A surface built mostly of β-strands, with bare glycines among aromatic rings and charged groups, poses a chemical problem: a binder must fit its uneven contours while compensating any polar group it strips of water. Here that surface belongs to a DUF6911 family protein from Neisseriaceae, possibly a single domain of it, and the binder is a nanobody. Structures and outcomes alike are computed, with no assay behind them.

Target: MKNLNFGGYGILDSNERVQFPHFINPTREIIDEIVSKTVEYNRGLIGISINPEPDIGIFQLTVEYDSGNYLPLLSMYLDDGDTDIKNWIEPKNKGKNIDIGGYFYPCEFTTKNLQVIKNLLITFIEDSNLLIHIMK

Starting nanobody: QVQLQESGGGLVQSGGSLRLSCAASRNILEFSVTGWYRQAPGNQRELVASIAGSGYKYYVDSVKGRFTISRDIAENTVYLQMNSLNPEDTAVYYCKGDIRTIWTDDEYWGKGTQVTVSS

Co-folded model of the target and the binder:
Amino acid sequence: MKNLNFGGYGILDSNERVQFPHFINPTREIIDEIVSKTVEYNRGLIGISINPEPDIGIFQLTVEYDSGNYLPLLSMYLDDGDTDIKNWIEPKNKGKNIDIGGYFYPCEFTTKNLQVIKNLLITFIEDSNLLIHIMK
Amino acid sequence: QVQLQESGGGLVQSGGSLRLSCAASRNILEFSVTGWYRQAPGNQRELVASIAGSGYKYYVDSVKGRFTISRDIAENTVYLQMNSLNPEDTAVYYCKGDIRTIWTDDEYWGKGTQVTVSS
Repeated sequence: MKNLNFGGYGILDSNERVQFPHFINPTREIIDEIVSKTVEYNRGLIGISINPEPDIGIFQLTVEYDSGNYLPLLSMYLDDGDTDIKNWIEPKNKGKNIDIGGYFYPCEFTTKNLQVIKNLLITFIEDSNLLIHIMK
Repeated sequence: QVQLQESGGGLVQSGGSLRLSCAASRNILEFSVTGWYRQAPGNQRELVASIAGSGYKYYVDSVKGRFTISRDIAENTVYLQMNSLNPEDTAVYYCKGDIRTIWTDDEYWGKGTQVTVSS
């Protein structure tokens, strides 16, 4: 039996870190609430992980956020023991790199659309393998 | 306890090359991002290059085409190949690793290695 661990944190402009509650097997409503809560913070991270971790395949979806930009990352184990990470590709983002948490990424890996973030997390809890086709 | 140890610095003539290494005390795939920073006297520490867990590499404009970041996952080591060095590249070079999970946002720094480029 697998469980889904959902949580994260936000960091205020003051650099105060606020840990969000830990949820096991979150509902859609909890995901909506926590994603919406992220707008209160300058930056942070939210995510869902699978427990126990599988030997092969998807094991987590994390979303780093900074200044209204969200960077979803899908992590999976490969059969050779390595890890692969897939990115969201925002169709309308073009241009220069942006700073997420002190590192620069192509802006097309990010989105400002919270509904995209909610949908990715909901897809993870309902059928995570669909994310392999959505993310690159 | 996470430890990062840089090596490979030294004195080199302008136009020369150096390869920096950063050995990690644990699996480098546990880092969300690893990277190289440098600090010249009187300046703030600045990002030079980074490599995300996905393999996506970023370089600051001043080093593009001259520097290459890479990693050897089996050896838990991140590298910075520095070619066509000029005196403006003189600095202490630091390795940095970030571990970011739903629980934590931690950063780890090496102690630095001096790179000196003579004219």

Numbering runs sequentially along each chain, not by an antibody scheme. Residues belong to the binder unless marked as the target's. Each mutant is made from, and compared with, the best design so far.

## Mutant 1

Q: Is the Tyr56 to His mutant predicted to bind more tightly than the starting design?

A: No; predicted binding is weaker. In CDR2, Tyr56 lies against target Pro106 and Phe109 and hydrogen-bonds to target Asn97. Histidine keeps the packing but loses the bond, suggesting that the smaller, more polar ring fits less well. Tyrosine stays.

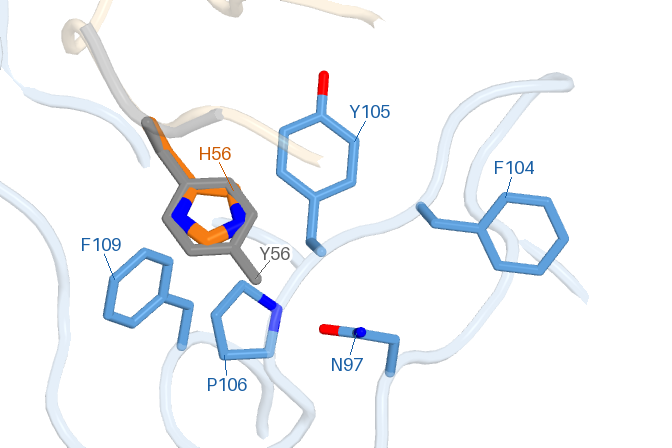
Tyr56 to His near target Asn97, Pro106 and Phe109, with the old side chain gray, the new one orange and target residues blue. These views use one predicted model apiece and draw its polar contacts as dashes; the discussion ignores those that don't recur across predictions.

## Mutant 2

Q: Should Ile102 to Thr go into affinity maturation?

A: Optional; predicted binding seems unaffected. This CDR3 isoleucine covers target Gly7, Leu45 and Gly47. Threonine, similarly branched, trades target Leu45 for Gly8 and keeps the backbone hydrogen bond to target Gln19, which Trp103 now also touches. The changes may cancel, and isoleucine is retained.

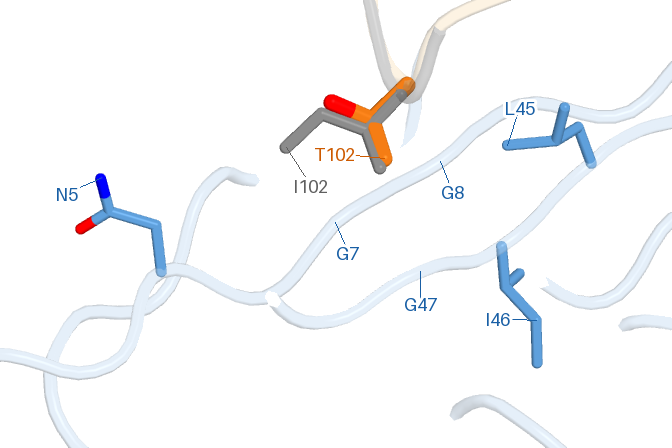
Ile102 to Thr beside target Gly7, Gly8, Leu45 and Gly47.

## Mutant 3

Q: Should I expect Leu29 to Arg to boost binding?

A: Yes, a boost is predicted. Leu29, in CDR1, only grazes target Thr83. Arginine reaches target Tyr77 and hydrogen-bonds to the backbone of target Gly81, so its length and polar tip probably suit this edge. Elsewhere, Arg100 gains contact with target Tyr103, while Asp105 loses its salt bridge to target Arg43. Arg29 is carried forward.

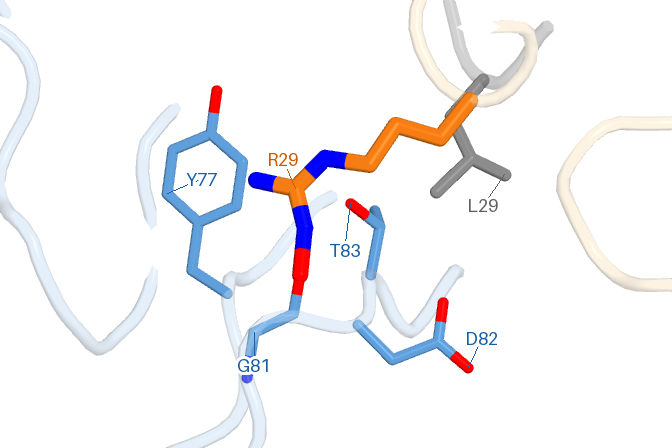
Leu29 to Arg with target Tyr77, Gly81, Asp82 and Thr83.

## Mutant 4

Q: Does Asp105 to Ala tighten predicted binding?

A: No, it is essentially unchanged. Asp105, in CDR3, now both touches and hydrogen-bonds to target Tyr9. Alanine keeps only the touch, so the bond appears to add little, perhaps because water serves those groups equally well. Aspartate remains.

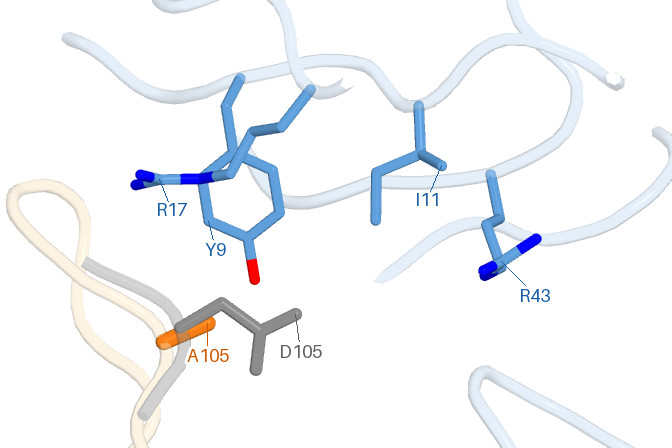
Asp105 to Ala near target Tyr9 and Arg43.

## Mutant 5

Q: Does Ile102 to Phe belong in the maturation round?

A: No; it seems to undermine predicted binding. The backbone bond survives, but the ring leaves target Asn5, Phe6 and Gly7 for Leu45, Ile48, Ser49 and Thr62, still touching Gly47. Asp105 regains its salt bridge, while Arg29 and Arg100 lose packing on the target. The ring may be too bulky for the original spot and is not kept.

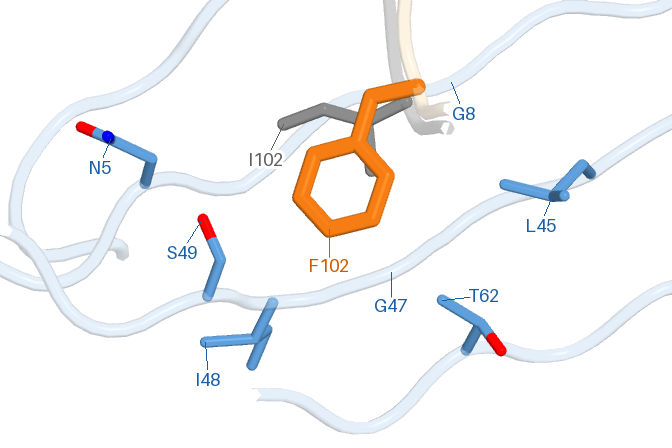
Ile102 to Phe among target Leu45, Gly47, Ile48, Ser49 and Thr62.

## Mutant 6

Q: Should I expect stronger binding from Gly53 to Asn?

A: No, expect no change. Either residue at this CDR2 position merely brushes target Ile85, so the amide apparently finds no partner. Elsewhere, Arg29 and Asp105 gain salt bridges to target Asp82 and Arg43, while contacts with target Tyr77 and Asn5 lapse. Glycine stays.

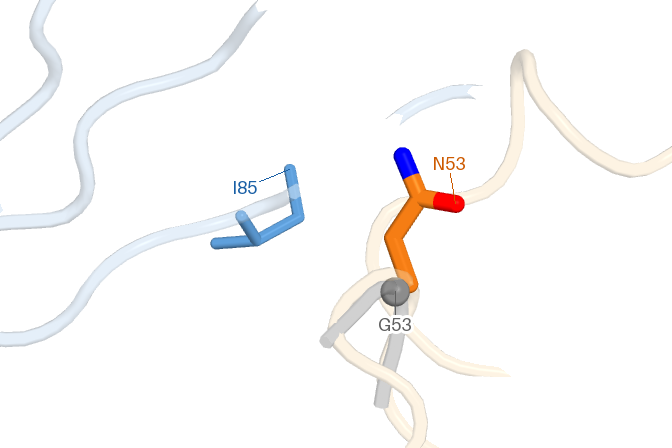
Gly53 to Asn next to target Ile85.

## Mutant 7

Q: Is the Tyr58 to Met mutant predicted to hold the target more tightly?

A: No; modelled binding is far weaker. Tyr58, in CDR2, rests on target Asn97 and Phe104. Methionine hardly reaches the latter, and Tyr56 also loses target Phe109. A flexible chain seems a poor replacement for a flat ring here, so tyrosine is retained.

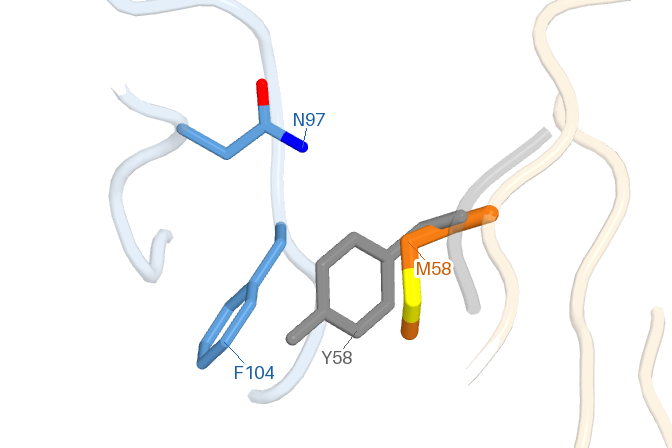
Tyr58 to Met beside target Asn97 and Phe104.

## Mutant 8

Q: Should Ile102 to Leu go into affinity maturation?

A: Yes; it seems to boost predicted binding. Leucine keeps target Gly7, Gly47 and the backbone bond but gives up target Asn5 and Phe6, while Asp105 recovers its salt bridge to target Arg43. These contacts do not clearly explain the gain; branching farther from the backbone may fit the glycines better. Leu102 is carried forward.

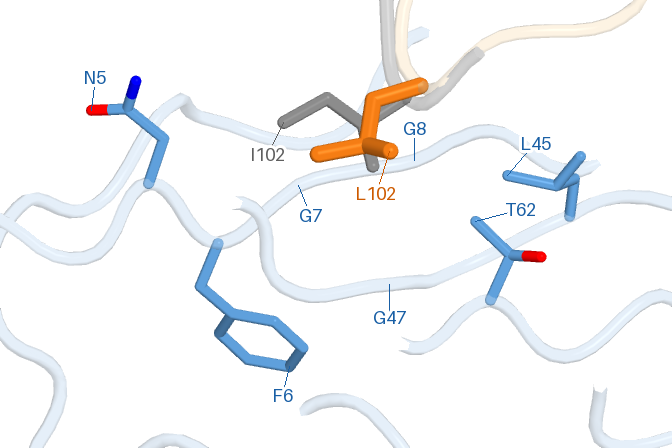
Ile102 to Leu with target Asn5, Phe6, Gly7 and Gly47.

## Mutant 9

Q: Should I expect Ser32 to Arg to strengthen binding?

A: No, expect a steep decline. Ser32, in CDR1, scarcely meets target Glu64. Arginine forms a salt bridge with it and a hydrogen bond to target Tyr105, though Asp105 loses its own bridge. The new contacts do not explain the drop; crowding near Arg100, already paired with target Glu64, is one possibility. Serine remains.

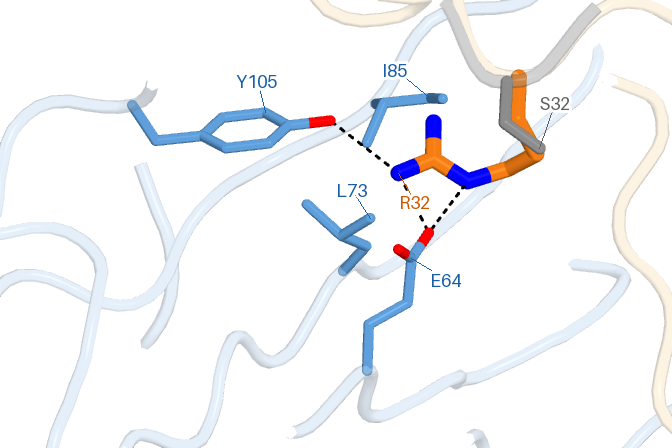
Ser32 to Arg near target Glu64 and Tyr105.

## Mutant 10

Q: Does Asp98 to Met give tighter predicted binding?

A: No; it is much weaker. Asp98, in CDR3, packs against target Tyr103 and hydrogen-bonds to it. Methionine preserves only the packing, and Lys96 gains contact with the same ring. The target tyrosine's hydroxyl probably needs a polar partner, so aspartate stays.

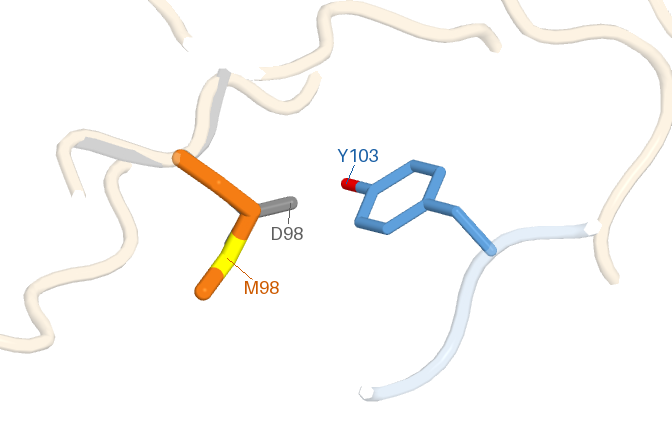
Asp98 to Met beside target Tyr103.

## Mutant 11

Q: Does Ser54 to Phe merit a place in the maturation round?

A: Yes; predicted binding appears to improve. This CDR2 serine touches only target Ile85, whereas phenylalanine also reaches target Leu73, Asn87, Tyr105 and Phe109. Covering this largely hydrophobic patch likely outweighs the loss of Tyr56's hydrogen bond to target Asn97. Phe54 is carried forward.

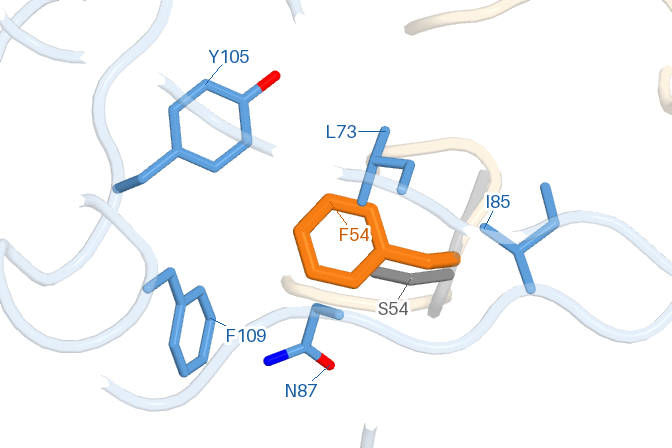
Ser54 to Phe among target Leu73, Ile85, Asn87, Tyr105 and Phe109.

## Mutant 12

Q: Should I expect a boost from Tyr58 to Phe?

A: No, predicted binding holds steady. Both rings lie against target Asn97 and Phe104. Together with the methionine result, this suggests that the ring matters and its hydroxyl is dispensable. Tyrosine is kept.

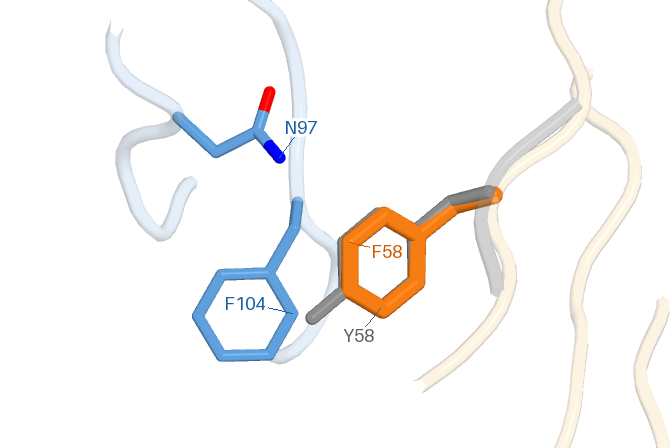
Tyr58 to Phe against target Asn97 and Phe104.

## Mutant 13

Q: Is the Lys96 to Asn mutant predicted to bind more tightly?

A: No; computed binding is far weaker. Lys96, in CDR3, only skims target Tyr103. Asparagine hydrogen-bonds to it, but Asp98 loses both its bond and its packing there. Although Tyr56 regains its bond to target Asn97, displacing aspartate seems a costly exchange. Lysine stays.

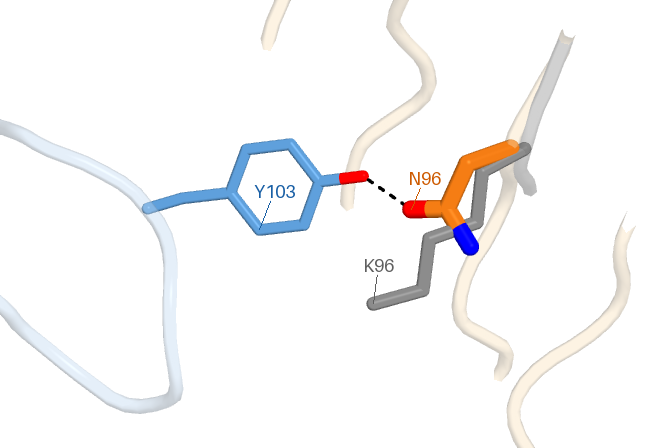
Lys96 to Asn next to target Tyr103.

## Mutant 14

Q: Should Leu102 to Tyr go into affinity maturation?

A: No; it appears to weaken predicted binding. Tyrosine keeps leucine's contacts and adds a hydrogen bond to target Ser49. Tyr56, Arg100 and Trp103 gain contacts too, but Trp103 loses target Gly7. As with phenylalanine, an aromatic ring may be too large here. Leucine remains.

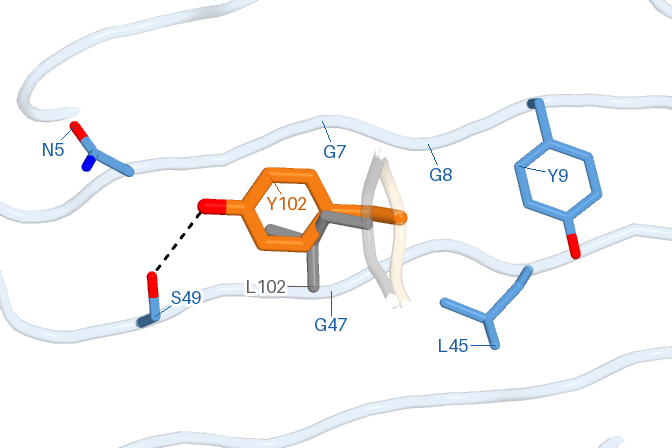
Leu102 to Tyr with target Gly7, Gly47 and Ser49.

## Mutant 15

Q: Should I expect Asp98 to Ala to improve binding?

A: No, expect a decline. Alanine still touches target Tyr103 but cannot hydrogen-bond to it. Lys96 gains contact with that ring and Tyr56 bonds to target Asn97, without making up the difference. Since small and large nonpolar replacements both lose ground, the missing bond is the likely cause. Aspartate is retained.

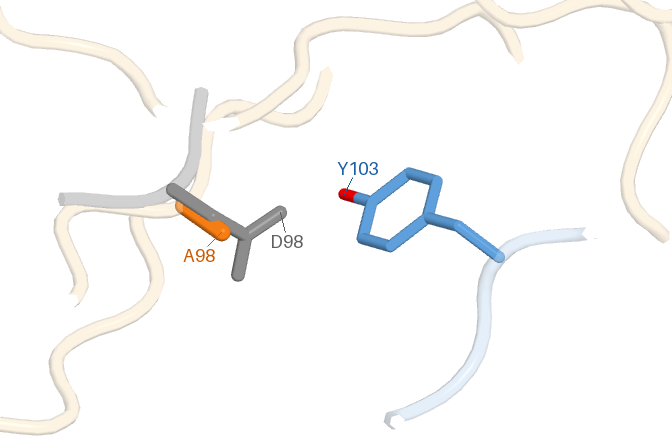
Asp98 to Ala beside target Tyr103.

## Mutant 16

Q: Does Thr101 to Tyr make predicted binding tighter?

A: No; it is weaker. Thr101, in CDR3, sits at the fringe of target Tyr9 and Leu45. Tyrosine instead hydrogen-bonds to target Ser49 and touches target Gln60. These added contacts leave the decline unexplained, and threonine stays.

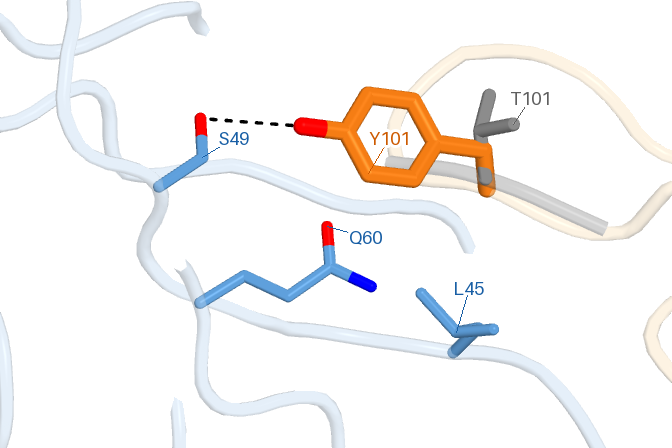
Thr101 to Tyr near target Leu45, Ser49 and Gln60.

## Mutant 17

Q: Is Tyr56 to Gly a candidate for the maturation round?

A: No; it severely undermines predicted binding. Tyr56 now covers target Tyr105, Pro106 and Phe109, whereas glycine makes no lasting contact. Tyrosine has no bond to target Asn97 in this background, so lost ring packing is the probable cause, perhaps with added loop flexibility. Tyrosine is kept.

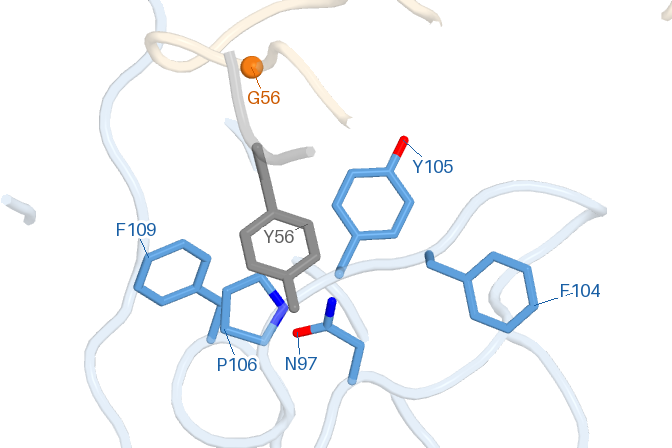
Tyr56 to Gly with target Tyr105, Pro106 and Phe109.

## Mutant 18

Q: Should I expect Val33 to Pro to boost binding?

A: No, a decline is predicted. Both residues at this CDR1 position touch target Tyr103, and Tyr56 regains its bond to target Asn97. The contacts offer no explanation, though proline might strain the backbone. Valine remains.

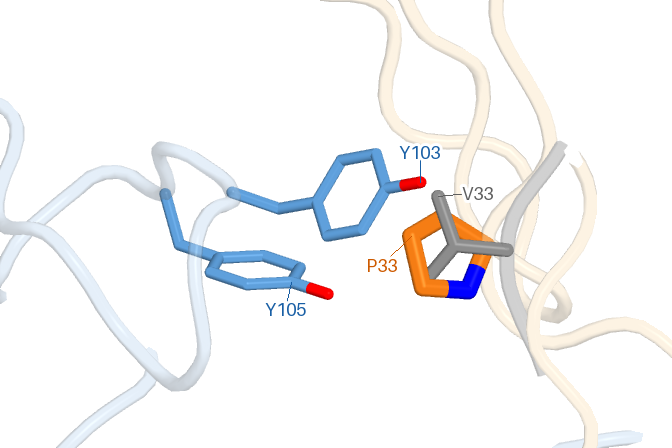
Val33 to Pro beside target Tyr103 and Tyr105.

## What the target wants

The best design overall is mutant 11, combining Leu29 to Arg, Ile102 to Leu and Ser54 to Phe. It is predicted to bind far better than the starting nanobody, with a confidently modelled interface.

Final nanobody: QVQLQESGGGLVQSGGSLRLSCAASRNIREFSVTGWYRQAPGNQRELVASIAGFGYKYYVDSVKGRFTISRDIAENTVYLQMNSLNPEDTAVYYCKGDIRTLWTDDEYWGKGTQVTVSS

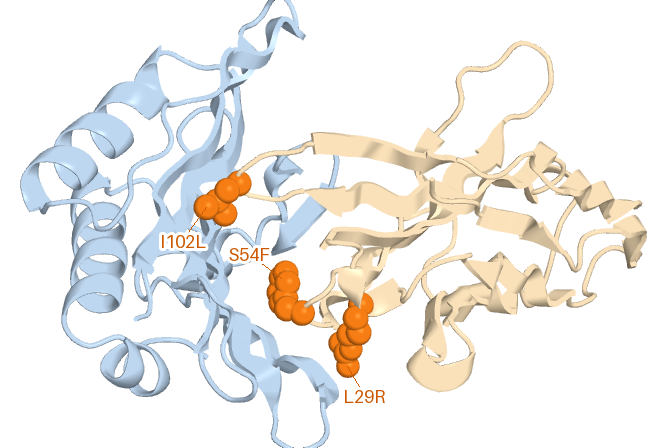
The whole final complex, with the target pale blue, the binder pale orange and the side chains that differ from the start as orange spheres.

The predictions favor aromatic rings in CDR2: Phe54 on the patch around target Ile85, Tyr56 over target Pro106 and Phe109, and tyrosine or phenylalanine at 58 against target Phe104. Around target Tyr103, they favor Asp98 as the hydrogen-bond partner, with Lys96 and Val33 left alone. Leucine does best at 102, over target Gly7 and Gly47. At 29 they favor arginine, which in the final model forms a salt bridge with target Asp82.

Leu47, Ser50, Arg100 and Trp103 also contact the target but were never varied, while positions 53 and 105 tolerate the substitutions tried.

The predictions argue against shrinking the ring at 56 or losing it at 58, aromatic residues at 102, tyrosine at 101, nonpolar residues at 98, asparagine at 96, arginine at 32 and proline at 33. An extra hydrogen bond or salt bridge is no guarantee of better predicted binding, particularly when it displaces an existing contact.